# Refining a nanobody against a nucleotidyl transferase domain protein

The target is a polymerase nucleotidyl transferase domain-containing protein from *Candidatus* Viridilinea mediisalina.

Target sequence, possibly a single domain: MNTYPPIVANALDTLSLFCREWGIIEVALFGSVLRDDFHAASDIDLLVRFHDDVDYSLFDLVRMGDQLEAIFGRHVDIIDRKALEQSANPIRRNSIFDSAEVIYAER

Starting nanobody, numbered sequentially along the chain: QVQLQESGGGLVQPGGSLTLSCAASGYAGRFPEMGWFRQAPGKENEGVAAIDTIDGETTYADSVKGRFTISRDNAKDTVYLRMNSLKPEDTAIYYCASLPLGGVEVLLKIYWGQGTQVTVSS

Co-folded model of the target and the binder:
Amino acid sequence: MNTYPPIVANALDTLSLFCREWGIIEVALFGSVLRDDFHAASDIDLLVRFHDDVDYSLFDLVRMGDQLEAIFGRHVDIIDRKALEQSANPIRRNSIFDSAEVIYAER
Amino acid sequence: QVQLQESGGGLVQPGGSLTLSCAASGYAGRFPEMGWFRQAPGKENEGVAAIDTIDGETTYADSVKGRFTISRDNAKDTVYLRMNSLKPEDTAIYYCASLPLGGVEVLLKIYWGQGTQVTVSS
């Protein structure tokens, strides 16, 4: 049986291809998708780690967002893991890290 | 709160020119990358031009190279799109977009203006 919500489990193969295209080495879920209050209108919240060599443009970020919306069938928020690690707000940082569940990791 | 305000759209004949502007406000940090996208009816959103407001590097869609020029005024947090040799296929709603830098923002969120209509009609 799958440990992921169905909307995520059905997307994993396509997400893997997306991550390889964009140089993403890790993706974790957090937020409402992991809780009982997740519903059809809920966003998908992703914590994303990019490869250190990745440098994306504004055009790239828009394409990335559109592709993720197509993959999950709803709006997707992305938090850069490196930016979160450097955040001065420890309550928000720790809350996200404590709840995050990895769904993709590069070998 | 980040706000992007476009202006300069309108109706123009083929071969004509327009200049769009986009003023950014409501954020204490810099707007290191700003650009223009467009959407024609029934088509996907298309990147048109972008500028790195720190080093001035520009990117253009192939369909507009040589005809459109993006520029910046960092003192006003404003970018401009000068559109020359306009064609009917340039007809679209043009949207300004930006990714703010600095502050407490950890979300990779692109901010969008409301759009300005450009119509090129023979």
């Amino acid at each position: 049986m799958n440990t992921y919500p169905p909307i995520v489990a059905n997307a994993l193969d396509t997400l893997s291809l997306f991550c390889r295209e964009w140089g993403i080495i890790e993706v974790a879920l957090f937020g409402s998708v992991l809780r009982d209050d997740f519903h059809a209108a809920s966003d998908i919240d992703l914590l994303v780690r990019f490869h250190d060599d990745v440098d994306y443009s504004l055009f790239d970020l828009v394409r990335m967002g559109d592709q993720l919306e197509a993959i999950f069938g709803r709006h997707v928020d992305i938090i850069d893991r490196k930016a979160l690690e450097q955040s001065a707000n420890p309550i928000r940082r720790n809350s996200i890290f404590d709840s995050a569940e990895v769904i993709y990791a590069e070998r | 709160q980040v706000q992007l305000q476009e202006s300069g759209g309108g109706l123009v004949q083929p071969g004509g020119s327009l200049t769009l502007s986009c003023a950014a406000s409501g954020y204490a940090g810099r707007f290191p990358e700003m650009g223009w996208f467009r959407q024609a009816p029934g088509k996907e959103n298309e990147g048109v031009a972008a500028i790195d407001t720190i080093d001035g590097e520009t990117t253009y869609a192939d369909s507009v190279k040589g005809r459109f020029t993006i520029s910046r005024d960092n003192a006003k947090d404003t970018v401009y799109l000068r559109m020359n040799s306009l064609k009917p296929e340039d007809t679209a709603i043009y949207y300004c977009a930006s990714l703010p830098l600095g502050g407490v923002e950890v979300l990779l969120k692109i901010y969008w203006g409301q759009g300005t209509q450009v119509t090129v009609s023979s």

All structures and binding outcomes described here were computed, not measured in experiments.

## 1. G35S and L108M

The starting nanobody was the first template. Its G35, in CDR1, grazed target L58, while L108, in CDR3, lay against target F50, Y56, I78 and D80 and shared a backbone hydrogen bond with I78. Substituting G35S and L108M gave a predicted loss, so the template stayed.

Serine brushed target L58 and F59, and methionine traded Y56 for L61. Elsewhere, the binder's T59, L99 and V106 lost contacts. Either substitution could have unsettled the fit.

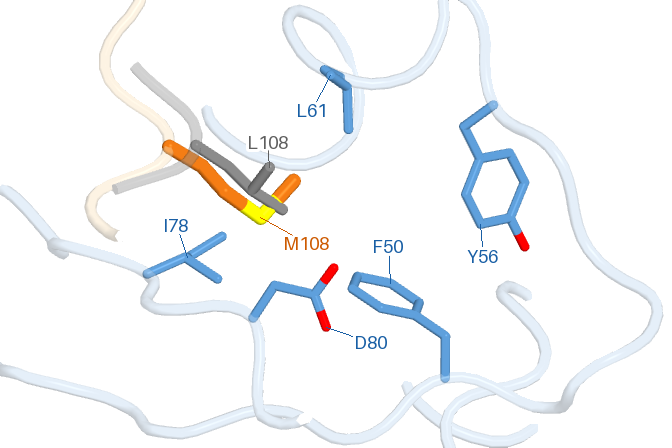
L108M, with the old side chain in gray, the new one in orange, and target F50, Y56, L61, I78 and D80 in blue. In every panel, a dashed line is a polar contact in that particular model; only those that persist from model to model count as bonds in the text.

## 2. V106Q and L107M

In CDR3, V106 rested on target I79, A83 and L84, and L107 on target D77. With V106Q and L107M, the candidate scored level with the template and was set aside.

Glutamine gave up I79 but hydrogen-bonded to target R92 and, backbone to backbone, to D80. Methionine added I79, and the binder's E105 formed a salt bridge with R92. The cost of taking these polar groups out of water may have offset their new bonds.

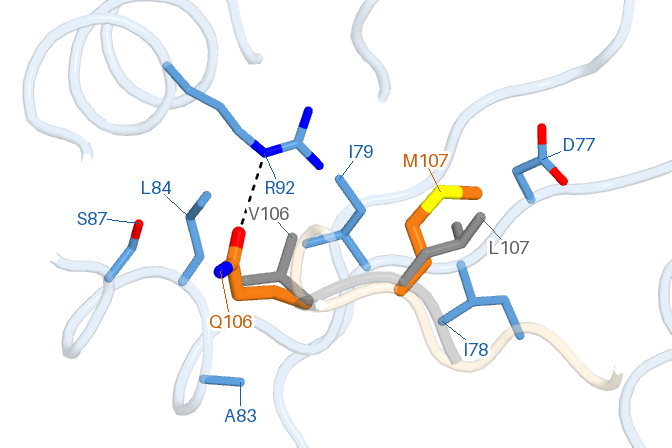
V106Q and L107M near target D77, I79, A83, L84 and R92.

## 3. E105T

The template's E105, in CDR3, had no lasting contact with the target. E105T left the prediction essentially unchanged and was not kept. Threonine found no partner either, which suggests that this side chain mattered little in this template.

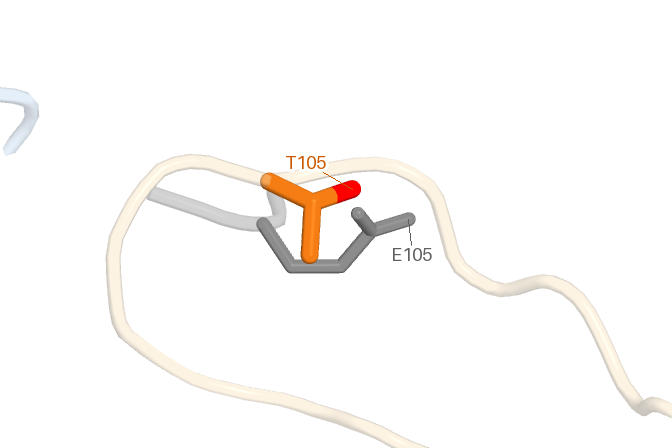
E105T, with no target residue near enough to draw.

## 4. S98N and L108F

This candidate combined two CDR3 substitutions: S98N, where serine skimmed target L58, and L108F, where leucine met target F50, Y56, I78 and D80. It scored below the template and was dropped.

Asparagine made no stable contact. Phenylalanine swapped Y56 for L61 and lost the backbone bond to I78, while the binder's V106 left target A83 and L84 and its L107 moved from D77 to A83. The bulky ring may have displaced the loop, though the pair did not isolate it.

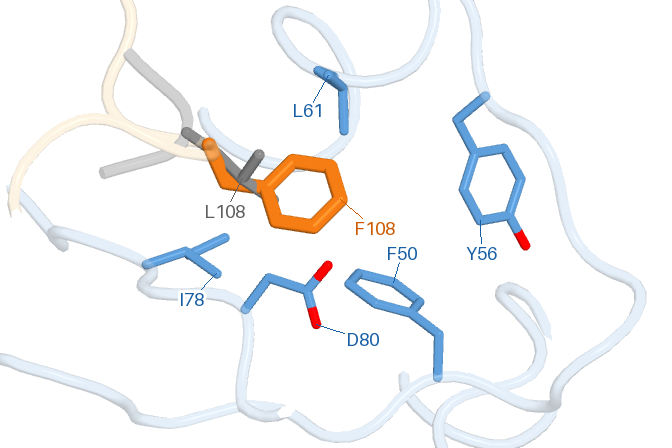
L108F among target F50, Y56, L61, I78 and D80.

## 5. S98D

Next, S98D alone replaced the serine at the fringe of target L58. The result was a predicted tie, and the template stood. Aspartate did not engage the target, so its charge probably had little to help or hinder.

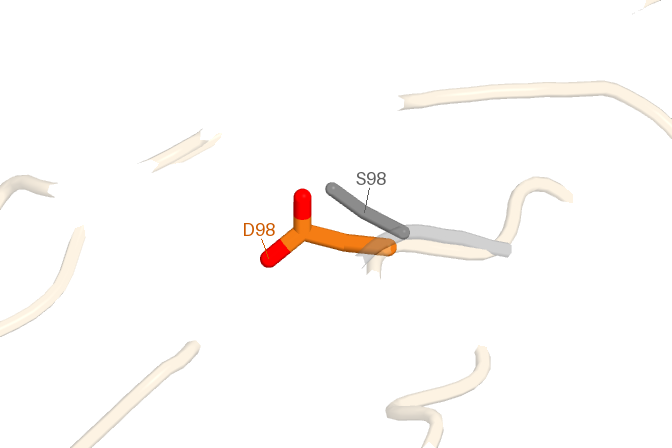
S98D, shown without target residues because none lies close enough.

## 6. I110L

The binder's I110, in CDR3, covered L58, L61 and V62 on a hydrophobic target helix. I110L scored about the same and was not adopted.

Leucine retained only L58, and the binder's E57 came near the like-charged target D55. Both changes look unfavorable, so the contacts do not explain the tie.

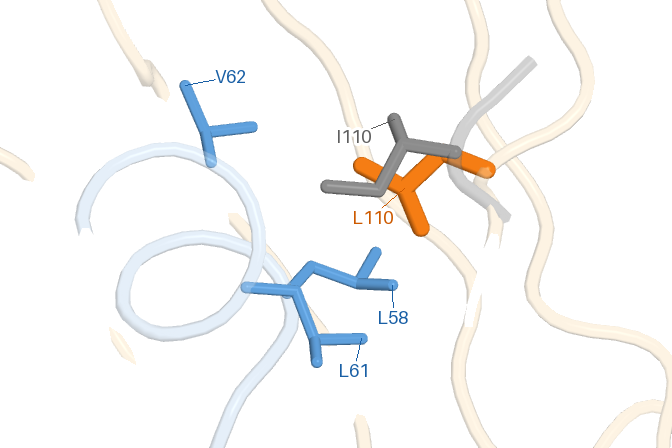
I110L beside target L58, L61 and V62.

## 7. I110M

The same isoleucine, spanning target L58, L61 and V62, was replaced in I110M. A predicted loss followed, leaving the template in place.

Like leucine, methionine kept only L58. This time, however, the binder's V106 also lost target I79, and its L108 lost D80. An unbranched, flexible side chain may have supported the rest of CDR3 less well than either branched one.

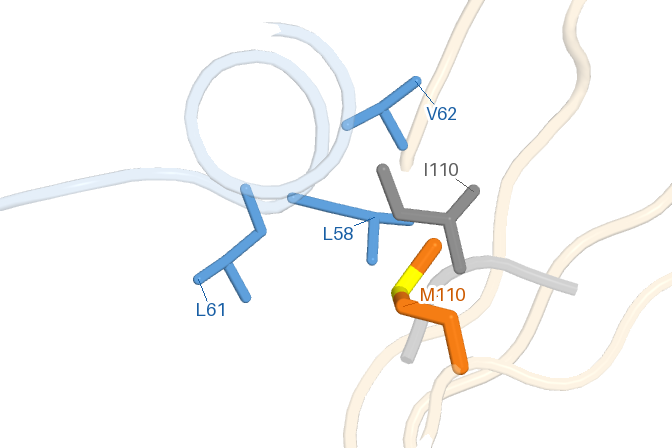
I110M with target L58, L61 and V62.

## 8. V106G

V106G removed the CDR3 side chain that lay against target I79, A83 and L84. The candidate scored above the template and replaced it.

Glycine gave up that packing and formed a backbone hydrogen bond with target D80. The binder's L107 reached target I79, and its E105 hydrogen-bonded to S87. Glutamine had made the same D80 bond in candidate 2 without a gain, so the bond alone is an unlikely explanation. Glycine's small size and flexibility may have let the loop settle against the target strand with less strain.

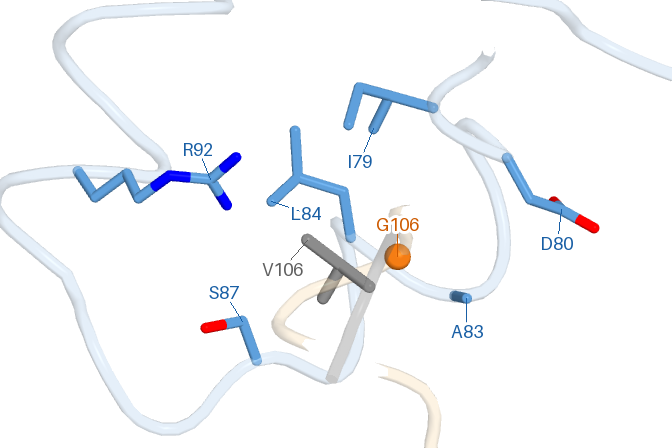
V106G near target I79, D80, A83, L84, S87 and R92.

## 9. L108I

In the new template, L108 touched target F50, Y56, L61, I78 and D80 and kept its backbone bond to I78. L108I made no real difference to the prediction, so leucine remained.

Isoleucine lost Y56 and D80 but preserved F50, L61, I78 and the bond. A branched aliphatic side chain of the same volume apparently served this hydrophobic pocket equally well.

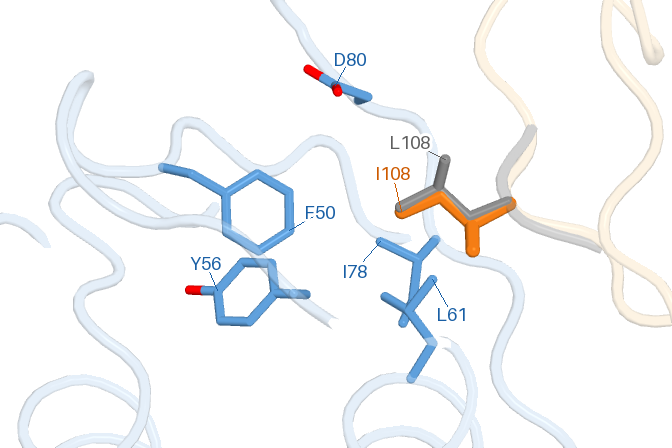
L108I in the pocket of target F50, Y56, L61, I78 and D80.

## 10. L108F

L108F was now tried by itself, replacing the leucine nestled among target F50, Y56, L61, I78 and D80. It scored far below the template and was discarded.

The ring lost F50 and Y56, although the backbone bond to I78 survived. Since isoleucine had shed contacts harmlessly, shape was the likelier problem: a large, flat ring may not seat in this pocket. That would also fit candidate 4.

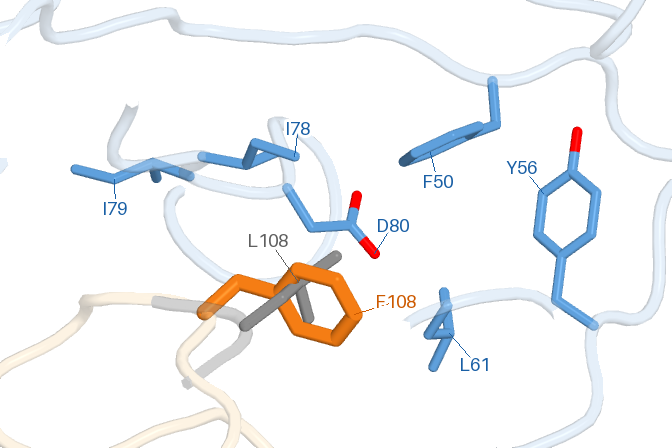
L108F surrounded by target F50, Y56, L61, I78, I79 and D80.

## 11. L99H

The binder's L99, in CDR3, leaned on target L61. With L99H the prediction held steady, and the template was retained. Histidine maintained the L61 contact, suggesting that this position could accept some polarity.

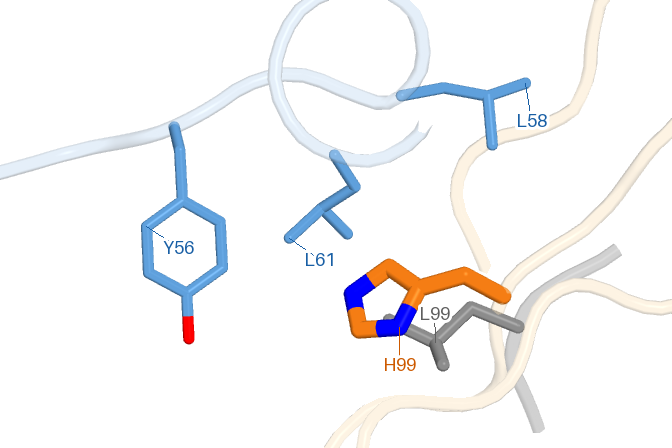
L99H alongside target Y56, L58 and L61.

## 12. G35P and A50G

The binder's G35 lay just within reach of target L58, and its A50, in CDR2, rested on target F59. Together, G35P and A50G produced a predicted loss and were rejected.

Proline contacted both L58 and F59, but glycine only grazed F59. The binder's E33 and F37 lost their hold on L58, including E33's hydrogen bond, although E105 gained packing against target S87. Proline may have distorted its strand, or losing the alanine methyl may have loosened the site.

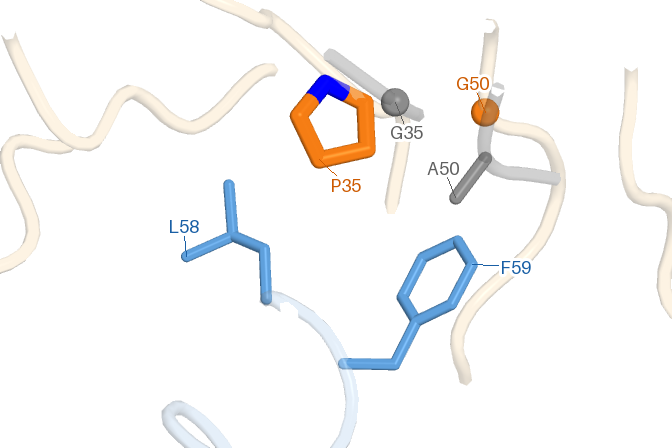
G35P and A50G facing target L58 and F59.

## 13. P32K

In CDR1, P32 had no persistent partner on the target. P32K brought a predicted gain, and this candidate became the template.

Lysine made only light contact with target D55 and Y56. Its positive charge probably complemented the acidic D55, and later models of this template showed a salt bridge between them. Removing proline's backbone constraint may also have helped.

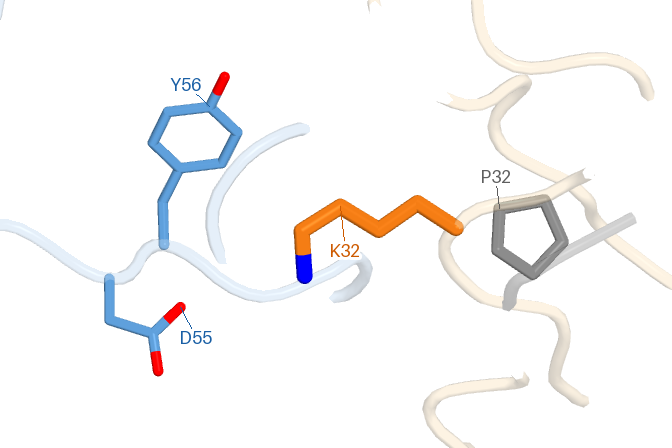
P32K next to target D55 and Y56.

## 14. G35A and A50Q

G35A and A50Q revisited the glycine bordering target L58 and the alanine against target F59. This pair scored above the template and was carried forward.

Alanine packed against L58. Glutamine kept the F59 contact and hydrogen-bonded to target S57 and to the backbone of L58 and F59. The binder's L99 also reached L58, and its E105 met target R92. Backbone groups at the start of a helix often lack partners, so glutamine plausibly satisfied them while alanine filled a small gap. Their separate contributions remained unknown.

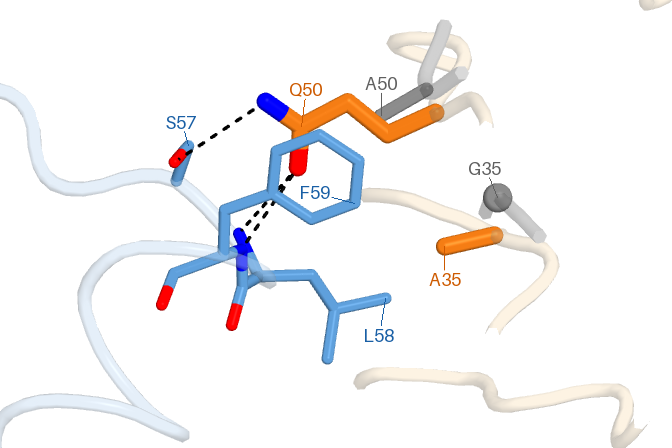
A50Q and G35A with target S57, L58 and F59.

## 15. E33D and L99F

E33, in CDR1, lay against target S57 and L58 and hydrogen-bonded to the L58 backbone, while the binder's L99 touched target L58 and L61. The candidate carrying E33D and L99F scored below the template and went no further.

Aspartate preserved glutamate's contacts, and phenylalanine added target Y56. The binder's L108 gained target F50, while its E105 lost packing against R92. These contacts do not readily explain the loss, and neither substitution could be singled out.

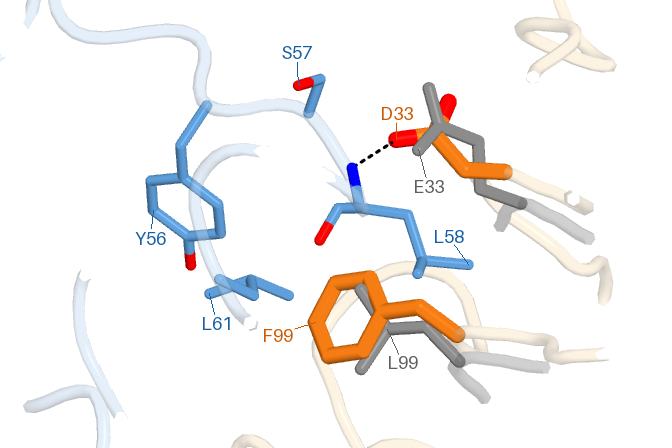
E33D and L99F near target Y56, S57, L58 and L61.

## 16. L107I

The template's L107 lay across D77 and I79 on the target strand. For L107I the outcome was a predicted loss, so leucine stayed.

Isoleucine held I79 but no longer reached D77. Leucine and the methionine of candidate 2 had both touched D77, so branching next to the backbone may have shortened the side chain's reach.

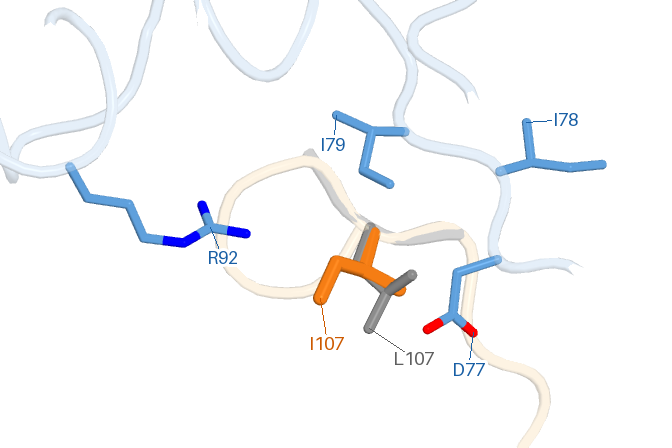
L107I beside target D77, I78, I79 and R92.

## 17. L99F and L108K

L99F replaced the leucine on target L58 and L61, and L108K replaced the one now touching target Y56, L61, I78 and D80. The candidate fell far below the template and was not kept.

Phenylalanine held only L61. Lysine kept the I78 backbone bond, reached F50 and formed a salt bridge with D80, but lost Y56 and L61. The binder's K32 also lost its salt bridge to target D55, and E105 its packing against R92. Burying a charge in a hydrophobic pocket probably cost more than the new salt bridge returned, though L99F may have shared the blame.

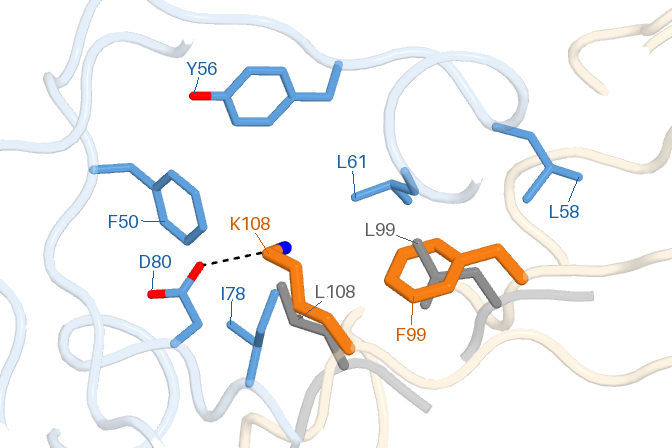
L108K and L99F with target F50, Y56, L58, L61, I78 and D80.

## 18. L99P

L99P put proline in place of the leucine spanning target L58 and L61. The predicted loss was large, and the template stood.

Proline kept only L58. The binder's Q50 lost its hydrogen bonds to target S57 and the L58 backbone, E105 shifted its packing from target R92 to S87, and L108 gained F50. Because histidine had been tolerated here, proline's rigid backbone and short reach were the likely causes.

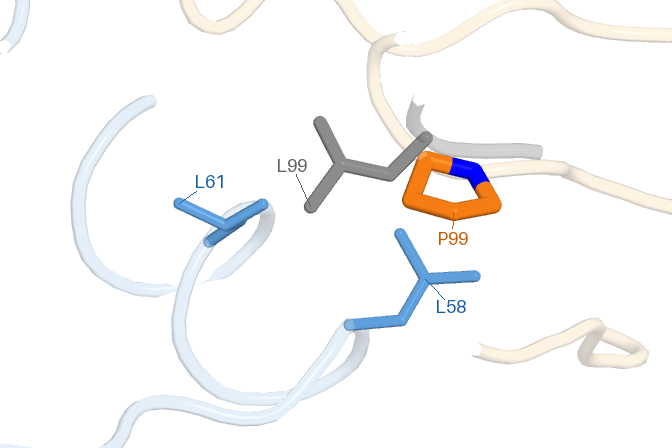
L99P next to target L58 and L61.

## What the predictions favor for this target

The best design was candidate 14, which carried P32K, G35A, A50Q and V106G and scored far above the starting nanobody, with a confidently predicted interface.

Final sequence: QVQLQESGGGLVQPGGSLTLSCAASGYAGRFKEMAWFRQAPGKENEGVAQIDTIDGETTYADSVKGRFTISRDNAKDTVYLRMNSLKPEDTAIYYCASLPLGGVEGLLKIYWGQGTQVTVSS

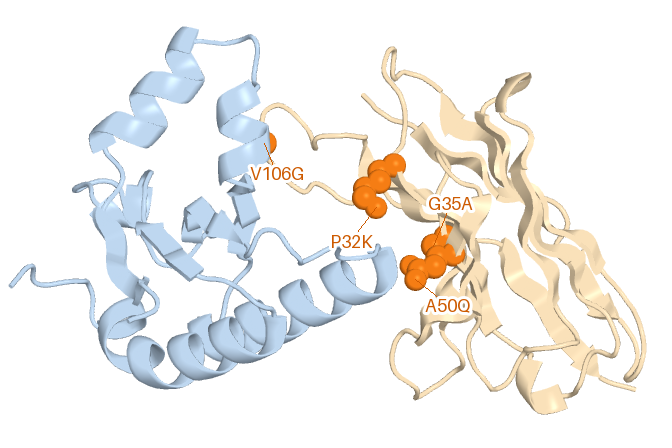
The final complex, with the target in pale blue, the binder in pale orange and the substituted side chains as orange spheres.

The predictions favored hydrophobic cover for target L58, F59, L61 and V62, supplied chiefly by the binder's A35, F37, L99, I110 and W112. Polar partners belonged at the start of that helix, where the binder's E33 and Q50 hydrogen-bonded to the target backbone and K32 paired with target D55. Alanine at 35 and glutamine at 50 were supported only as a pair.

Along the target strand, the models favored backbone bonds from the binder's G106 to D80 and from L108 to I78. This stretch of CDR3 suited glycine at 106, leucine over isoleucine at 107, and leucine or isoleucine at 108. The binder's E105 finished by engaging target N89 and R92, although it had been replaceable in the starting design.

The predictions argued against phenylalanine at binder position 108, proline at 99 and methionine at 110. Lysine or methionine at 108, phenylalanine at 99 and proline at 35 were also suspect, but appeared only alongside other substitutions. Throughout, added contacts did not guarantee a predicted gain, and the fit of each side chain seemed to matter more.